# Mutational analysis of a minibinder against HscA

The target is the Fe-S protein assembly chaperone HscA from Alphaproteobacteria, possibly a single domain of it.

Target sequence: MLAVSAEERTTGVAQRIEVKPSYGLSHDDMADMLYDSLEYAEADVTQRLLVEARVEARRNLLALEAALANDGSLLAAAERATLDAARSHLEAAVSGEDRDAINAAAEALEGLSKPFAERRMDRGIREALAGLSVGELESRVGE

Starting 63-residue minibinder: MRFRRLLFRALFGPGDGGGSFAEVFPSLRPLAAEAAGEEDRKDAREVERWLAYARRKVRELAS

Modelled complex:
Amino acid sequence: MLAVSAEERTTGVAQRIEVKPSYGLSHDDMADMLYDSLEYAEADVTQRLLVEARVEARRNLLALEAALANDGSLLAAAERATLDAARSHLEAAVSGEDRDAINAAAEALEGLSKPFAERRMDRGIREALAGLSVGELESRVGE
Amino acid sequence: MRFRRLLFRALFGPGDGGGSFAEVFPSLRPLAAEAAGEEDRKDAREVERWLAYARRKVRELAS
């Protein structure tokens, strides 16, 4: 029985199986190779999920950083310090190996950023009202 | 989850004051419509809360 296929070209387990010099393997040897292949597949999925969490967290950190650069004056010093601490906590989690820690830190940052998001939206509405009538603006919002 | 992260980027994504306002409302409504699961329902309610907030502020600031 061969556990190797062309679709396994991305795993090192498949390569180890292919270099065997003969097919005179015992039943126990074949079971061990199957378990090793499953363990590598589970580790690969775990690693891909971790990488995905890092990428998404970094995208959100970049968006918030840009917003702070443009609109940081909307925050009191204490509020900015709170966001900066939460940003640093998420950045540290992203450098680690714990997906759950990344997700928890990201959720905390999201919650702490809500007043900032509200003030940016308020500023945007005020700027839009300076250039538009109330009726025109309400039509664009859909009531 | 996916909706929560997309919501974050909609709220803090690039834009100017007028453009950000115009972009936030159109970006939030499709997210609410796409939520289907229990976790997605929490995210959809959060999107709807932001829409309600913006409508209230338009009325308050225009008065």

The site spans helical target segments E56 to D71 and E110 to L129, which mix nonpolar and charged side chains. All structures and binding changes here are computed, not measured. Each round mutates the best design so far, and only improvements carry forward. Mutated residues are the binder's, and their contact partners are the target's.

## Round 1: R4S

R4 lies in helix 1 of the starting binder, which cannot be reliably placed on the target. The predicted verdict on R4S is detrimental. The variant's placement is also uncertain, so contacts offer no explanation.

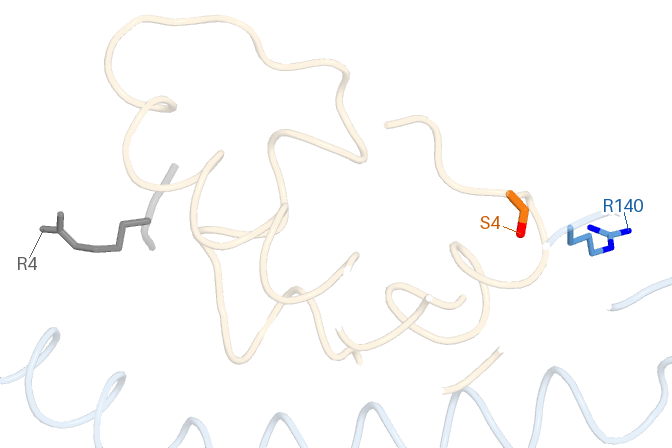
Overlay of R4S near R140, with the old side chain gray, the new one orange and target residues blue. Throughout, dashed lines are the polar contacts of just the one model drawn; the description keeps to bonds found in a majority of the models.

## Round 2: A22L+A54L

Leucines replace loop residue A22 and helix 3 residue A54, neither with assignable contacts. A22L+A54L seems to diminish predicted affinity. No dependable pose emerges to show why.

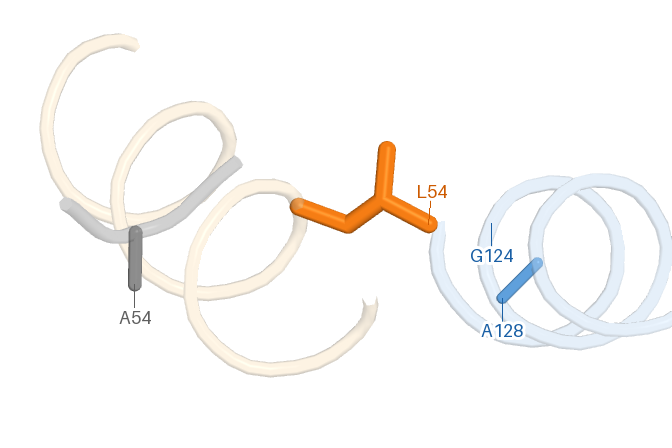
Overlay of A54L near target G124 and A128.

## Round 3: M1S

M1, at the binder's N terminus, has no known partner. The prediction for M1S is an improvement, and it is kept. The binder now adopts a credible pose, but S1 makes no lasting contact, leaving the gain unexplained.

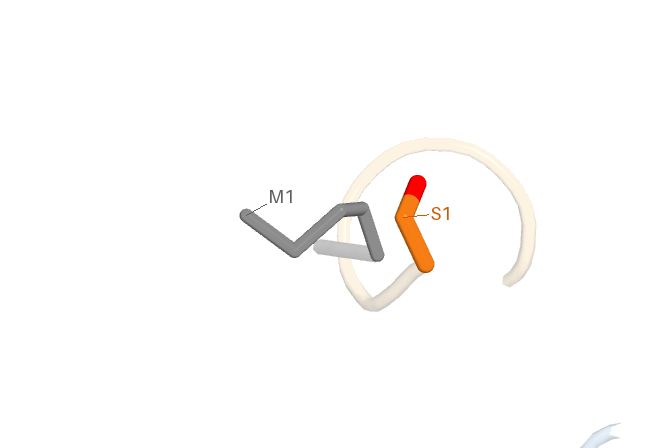
M1S, with no target residue close enough to draw.

## Round 4: R5G+L6Q+F8V+G19E

In helix 1, R5 contacts target E56 and hydrogen-bonds to N103, L6 lacks a stable partner, and F8 rests against N60, L64, L109 and E110. Loop residue G19 grazes R123, G124 and E127. The computed verdict is strongly detrimental. The pose becomes unreliable, possibly because smaller side chains weaken helix 1 packing.

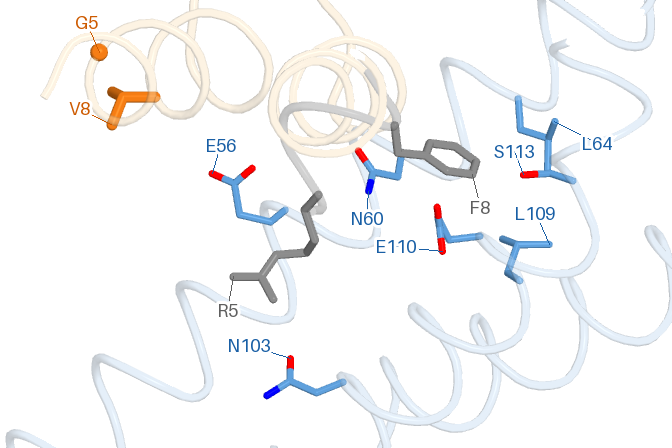
Overlay of F8V and R5G near target E56, N60, L64 and E110.

## Round 5: F8V

F8V alone removes the ring lying against target N60, L64, L109 and E110. It seems to diminish predicted affinity sharply. This mutation suffices to unsettle the pose, probably because short, branched valine cannot fill the ring's space.

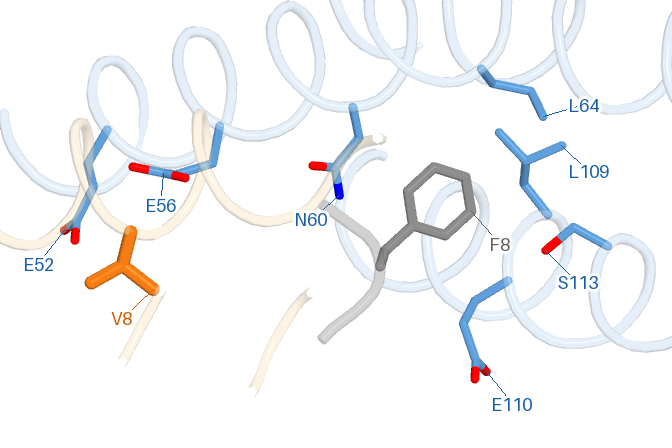
Overlay of F8V near target N60, L64, L109 and E110.

## Round 6: R4S+G18P+G19E

R4 forms a salt bridge with target E110, close to like-charged K114, while loop glycines 18 and 19 skim the surface around R123 and G124. The modelled result is a large setback. No reliable pose remains. Losing the bridge may contribute, although the loop mutations could too.

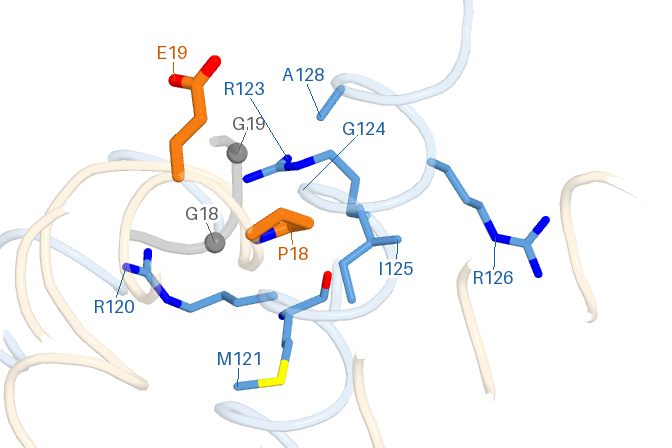
Overlay of G18P and G19E near target R120, R123 and G124.

## Round 7: R2L+F12M+R29L

In helix 1, R2 brushes target E52, and F12 nestles among A63, L64, A67, S113, F116, A117 and R120. R29, in helix 2, has no stable partner. The predicted verdict is detrimental. Placement becomes uncertain, perhaps because flexible methionine fills the F12 pocket less well.

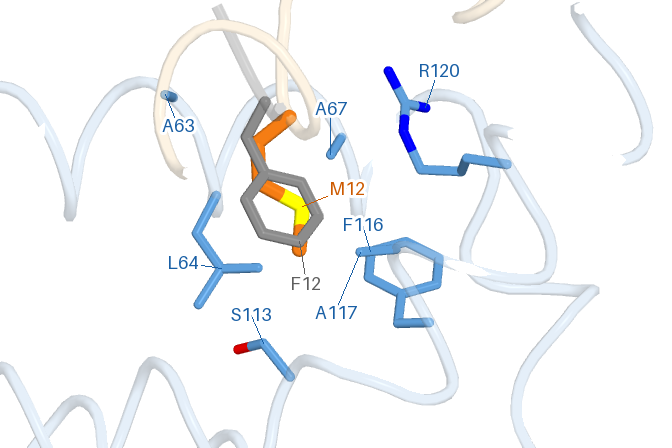
F12M among target A63, L64, A67, F116 and R120.

## Round 8: Y53R+L61F

In helix 3, Y53 contacts target E118 and M121 and hydrogen-bonds to D122, while L61 meets I125, R126 and L129. Y53R+L61F seems to enhance predicted affinity and is kept.

R53 lies against E118 and forms a salt bridge with D122, and F61 covers D122, I125 and R126. Binder K57 gains contact with D122, while F8 loses L109. Charge pairing and broader packing plausibly help, but neither is isolated.

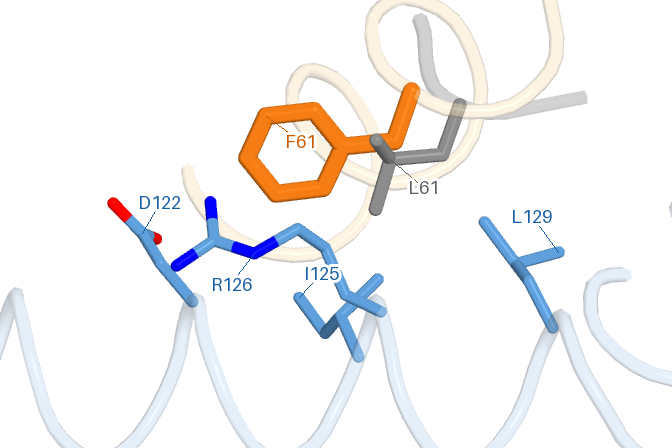
L61F beside target D122, I125, R126 and L129.

## Round 9: G13A+G18P+L51I

Loop residues G13 and G18 only graze target R120, and L51 in helix 3 makes no persistent contact. The computed result is an improvement, and all three carry forward. A13 still grazes R120, P18 rests on R120 and G124, and I51 reaches V141. Added packing or a stiffer loop may be responsible.

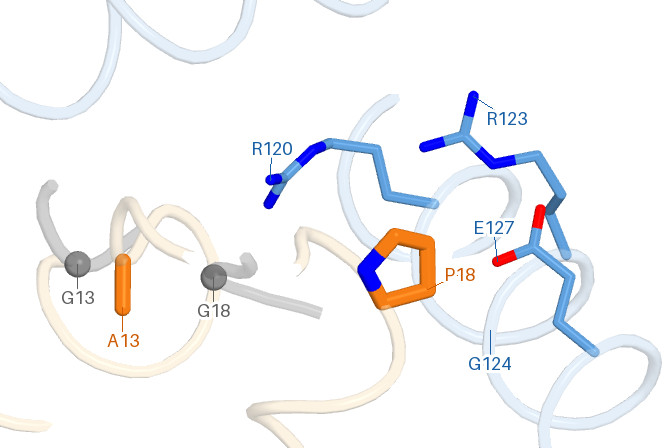
Overlay of G18P and G13A near target R120, R123 and G124.

## Round 10: L11I+A22L+F61L

L11 in helix 1 contacts target A117 and makes a backbone hydrogen bond to R120. A22 skims L137 and R140, and F61 covers D122, I125 and R126. The modelled verdict is detrimental.

I11 preserves its contacts, L22 meets I125, L137, R140 and V141, and L61 contacts R126 and L129. Binder K57 and A62 also gain packing. Losing the ring at position 61 may outweigh these additions.

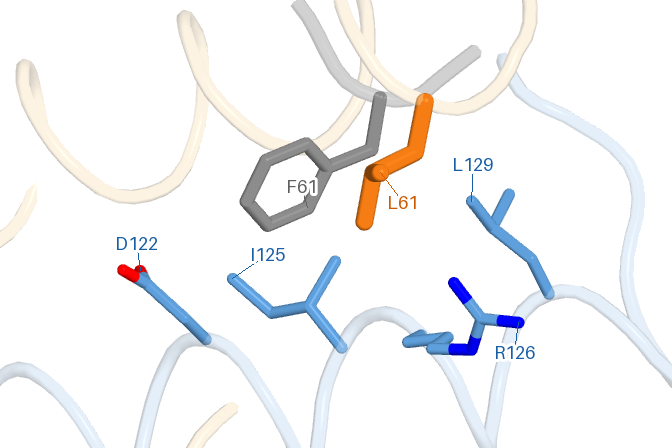
F61L beside target D122, I125, R126 and L129.

## Round 11: E23M

E23, in helix 2, has no consistent target partner. E23M seems to diminish predicted affinity greatly. The pose becomes unreliable, which direct contacts do not explain.

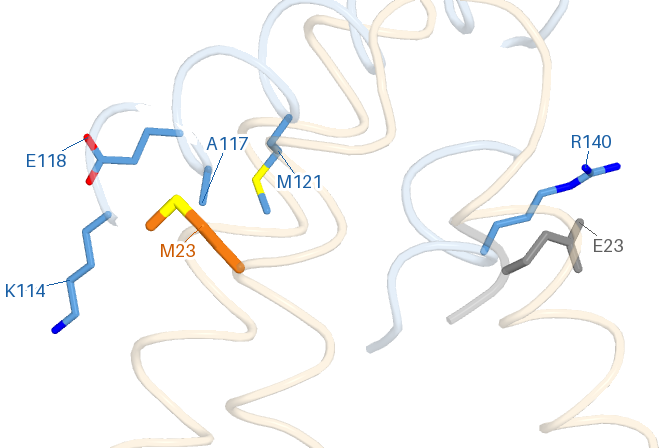
Overlay of E23M with target E118, M121 and R140.

## Round 12: F8Q+A22Y+R55Y+F61W

F8 contacts target N60, L64 and E110, while A22 and F61 sit as before. R55, in helix 3, lies against E138 and hydrogen-bonds to its backbone. The prediction is a major setback. The binder cannot be placed reliably. Given round 5, losing F8 is a likely contributor.

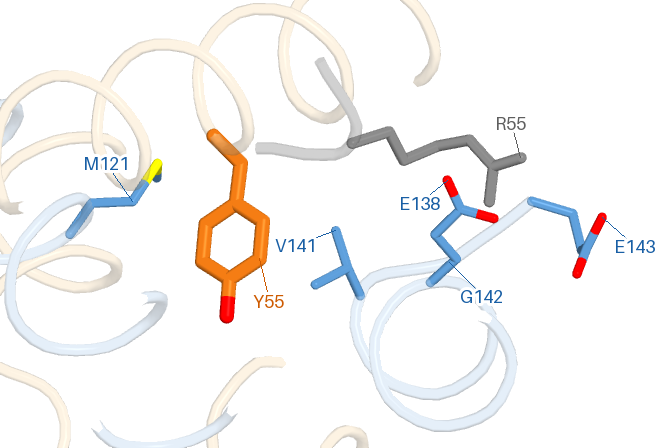
Overlay of R55Y near target E138, V141 and G142.

## Round 13: G15S+A22P+F25I

Loop residue G15 lacks a stable partner, A22 skims target L137 and R140, and F25 in helix 2 leans on M121. The computed verdict is beneficial, and the set is kept. S15 and P22 make no lasting contact, I25 only brushes M121, and binder P18 loses G124. These reduced contacts do not explain the gain.

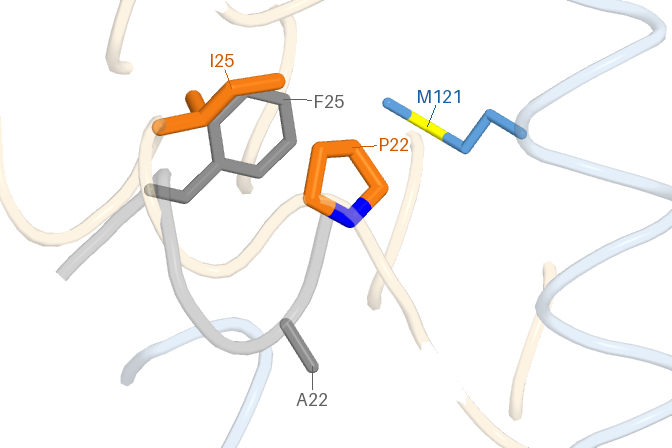
Overlay of A22P and F25I near target M121.

## Round 14: V24Q

V24, in helix 2, does not steadily engage the target. V24Q seems to leave predicted affinity about intact and is not kept. Q24 is likewise unengaged, which probably explains the tolerance.

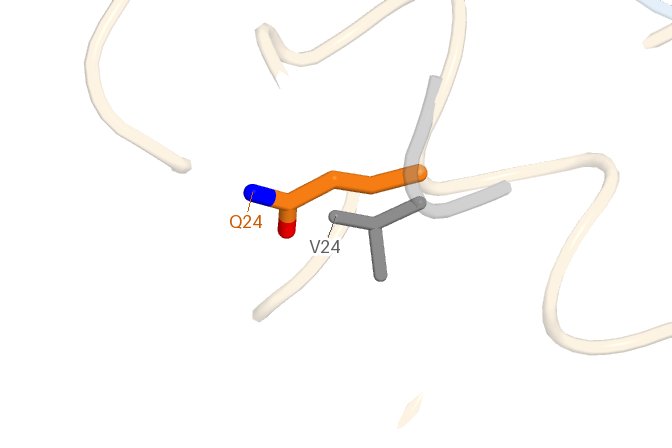
V24Q, with no target residue within drawing range.

## Round 15: V24Q+R29K+E48R

V24 and helix 3 residue E48 lack stable partners, while R29 grazes target G142 and E143. The modelled result is a large setback.

Q24 now meets M121, and binder P22 and I25 gain packing around I125, but K29 and R48 are unengaged. Binder F21 loses M121, and R4 and E23 lose salt bridges to E107 and R140, respectively. Since V24Q alone is neutral, the other mutations or the combination probably cause this rearrangement.

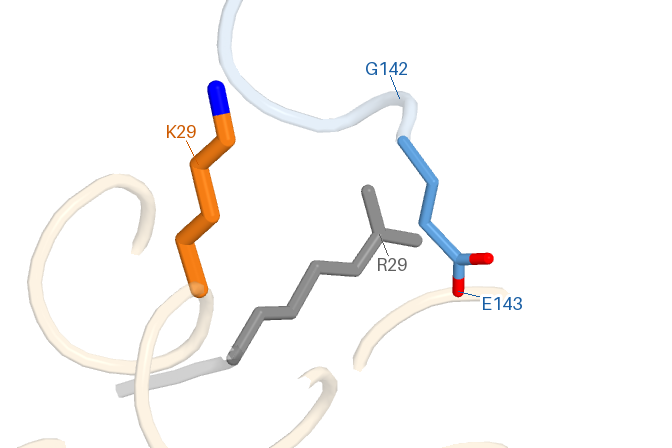
R29K near target G142 and E143.

## Round 16: R9W+I51L+R53V

R9, in helix 1, forms a salt bridge with target E56, hydrogen-bonds to N60 and lies against like-charged R59. I51 contacts V141 and G142, and R53 pairs with E118 and D122. The predicted verdict is strongly detrimental.

W9 retains only R59, L51 retains V141, and V53 merely brushes M121. Binder A13 loses a backbone hydrogen bond to R120. Removing salt bridges at both acidic patches is the likely cost, despite some new contacts elsewhere.

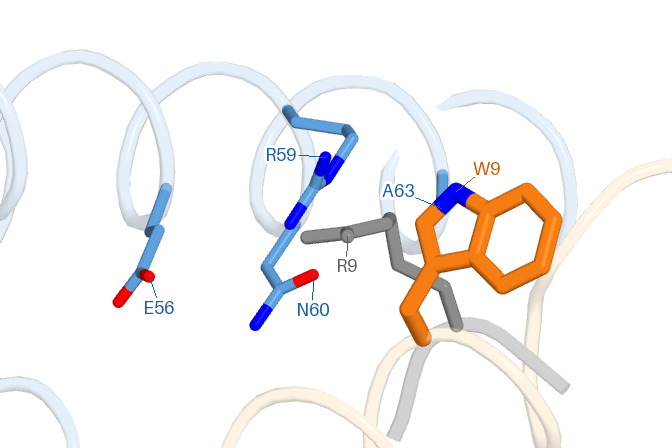
R9W beside target E56, R59, N60 and A63.

## Round 17: F8M+G19A

F8 rests on target N60, L64 and E110, and G19 skims A128, L132 and R140. F8M+G19A seems to diminish computed affinity. M8 keeps the ring's partners and adds L109. A19 gains a backbone hydrogen bond to R140, while binder A13 loses its bond to R120. Methionine may match phenylalanine's reach without matching its shape.

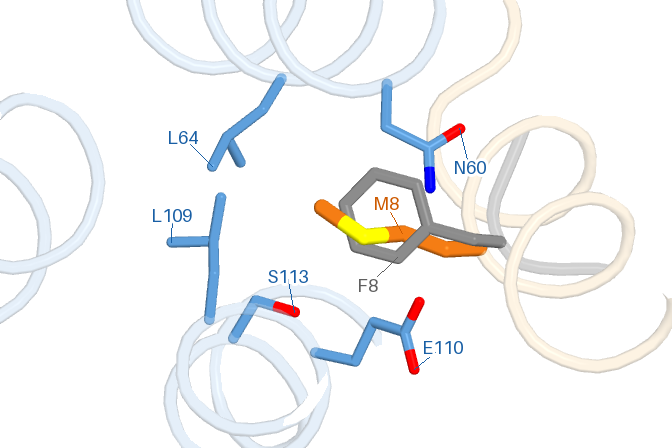
F8M beside target N60, L64, L109 and E110.

## Round 18: F12N

F12 fills the pocket between the target segments bearing L64 and F116. The prediction for F12N is a setback. N12 retains A63, L64 and A67 but loses S113, F116, A117 and R120, suggesting that a small polar side chain cannot span this largely nonpolar pocket.

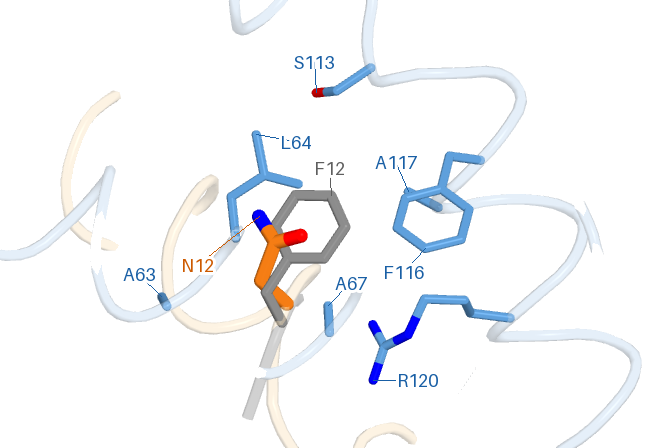
F12N among target A63, L64, A67, F116 and R120.

## Round 19: F3V+R5G+G19N+A54G

F3, in helix 1, has no stable partner. R5 contacts target E56, hydrogen-bonds to N103 and pairs with E110. G19 skims A128, L132 and R140, and A54 contacts V141. The computed verdict is beneficial, and the set is kept.

V3 and N19 are unengaged, G5 grazes E56 and N60, and G54 grazes M121 and I125. Binder S15 gains a hydrogen bond to R123, while binder R4 and R59 lose salt bridges to E107 and E138, respectively. The contacts do not clearly explain the gain, but R5 appears dispensable here.

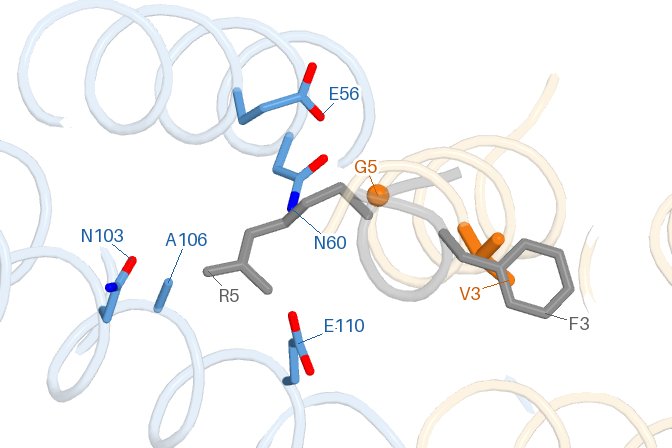
R5G and F3V with target E56, N60, N103 and E110.

## What the target wants

The round 19 design is the best overall, with a confidently modelled interface and far better predicted binding than the start.

Final sequence: SRVRGLLFRALFAPSDGPNSFPEVIPSLRPLAAEAAGEEDRKDAREVERWIARGRRKVREFAS

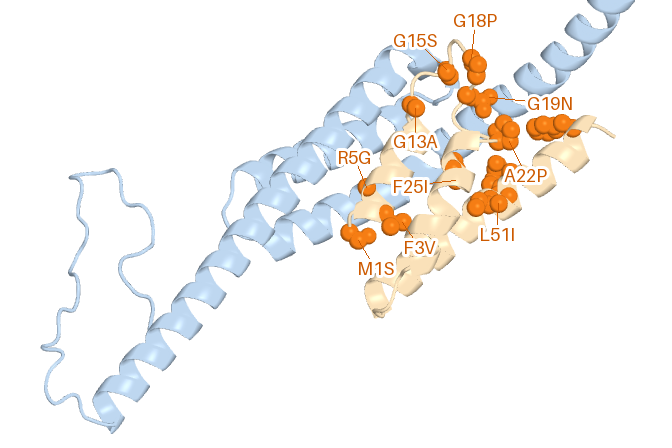
The final complex, with the target pale blue, the binder pale orange and side chains differing from the start as orange spheres.

In binder helix 1, the predictions favor phenylalanine at position 8, against target N60, L64 and E110, and at position 12, in the pocket around L64 and F116. Single mutations support both choices. Arginines at positions 4 and 9 add salt bridges to target E110 and E56, respectively, and binder L11 and A13 make backbone hydrogen bonds to R120.

In helix 3, combined mutations favor arginine at 53, facing target E118 and D122, and phenylalanine at 61, over I125 and R126. Nonpolar binder residues F21, W50, V58 and A62 cover the target strip from A117 to L129, and binder E46 pairs with K114, although none of these is tested by mutation.

The predictions disfavor smaller or polar replacements for the helix 1 interface rings, uncharged replacements for binder R9 and R53 together, and methionine in place of binder E23. Extra contacts alone do not ensure better predicted binding.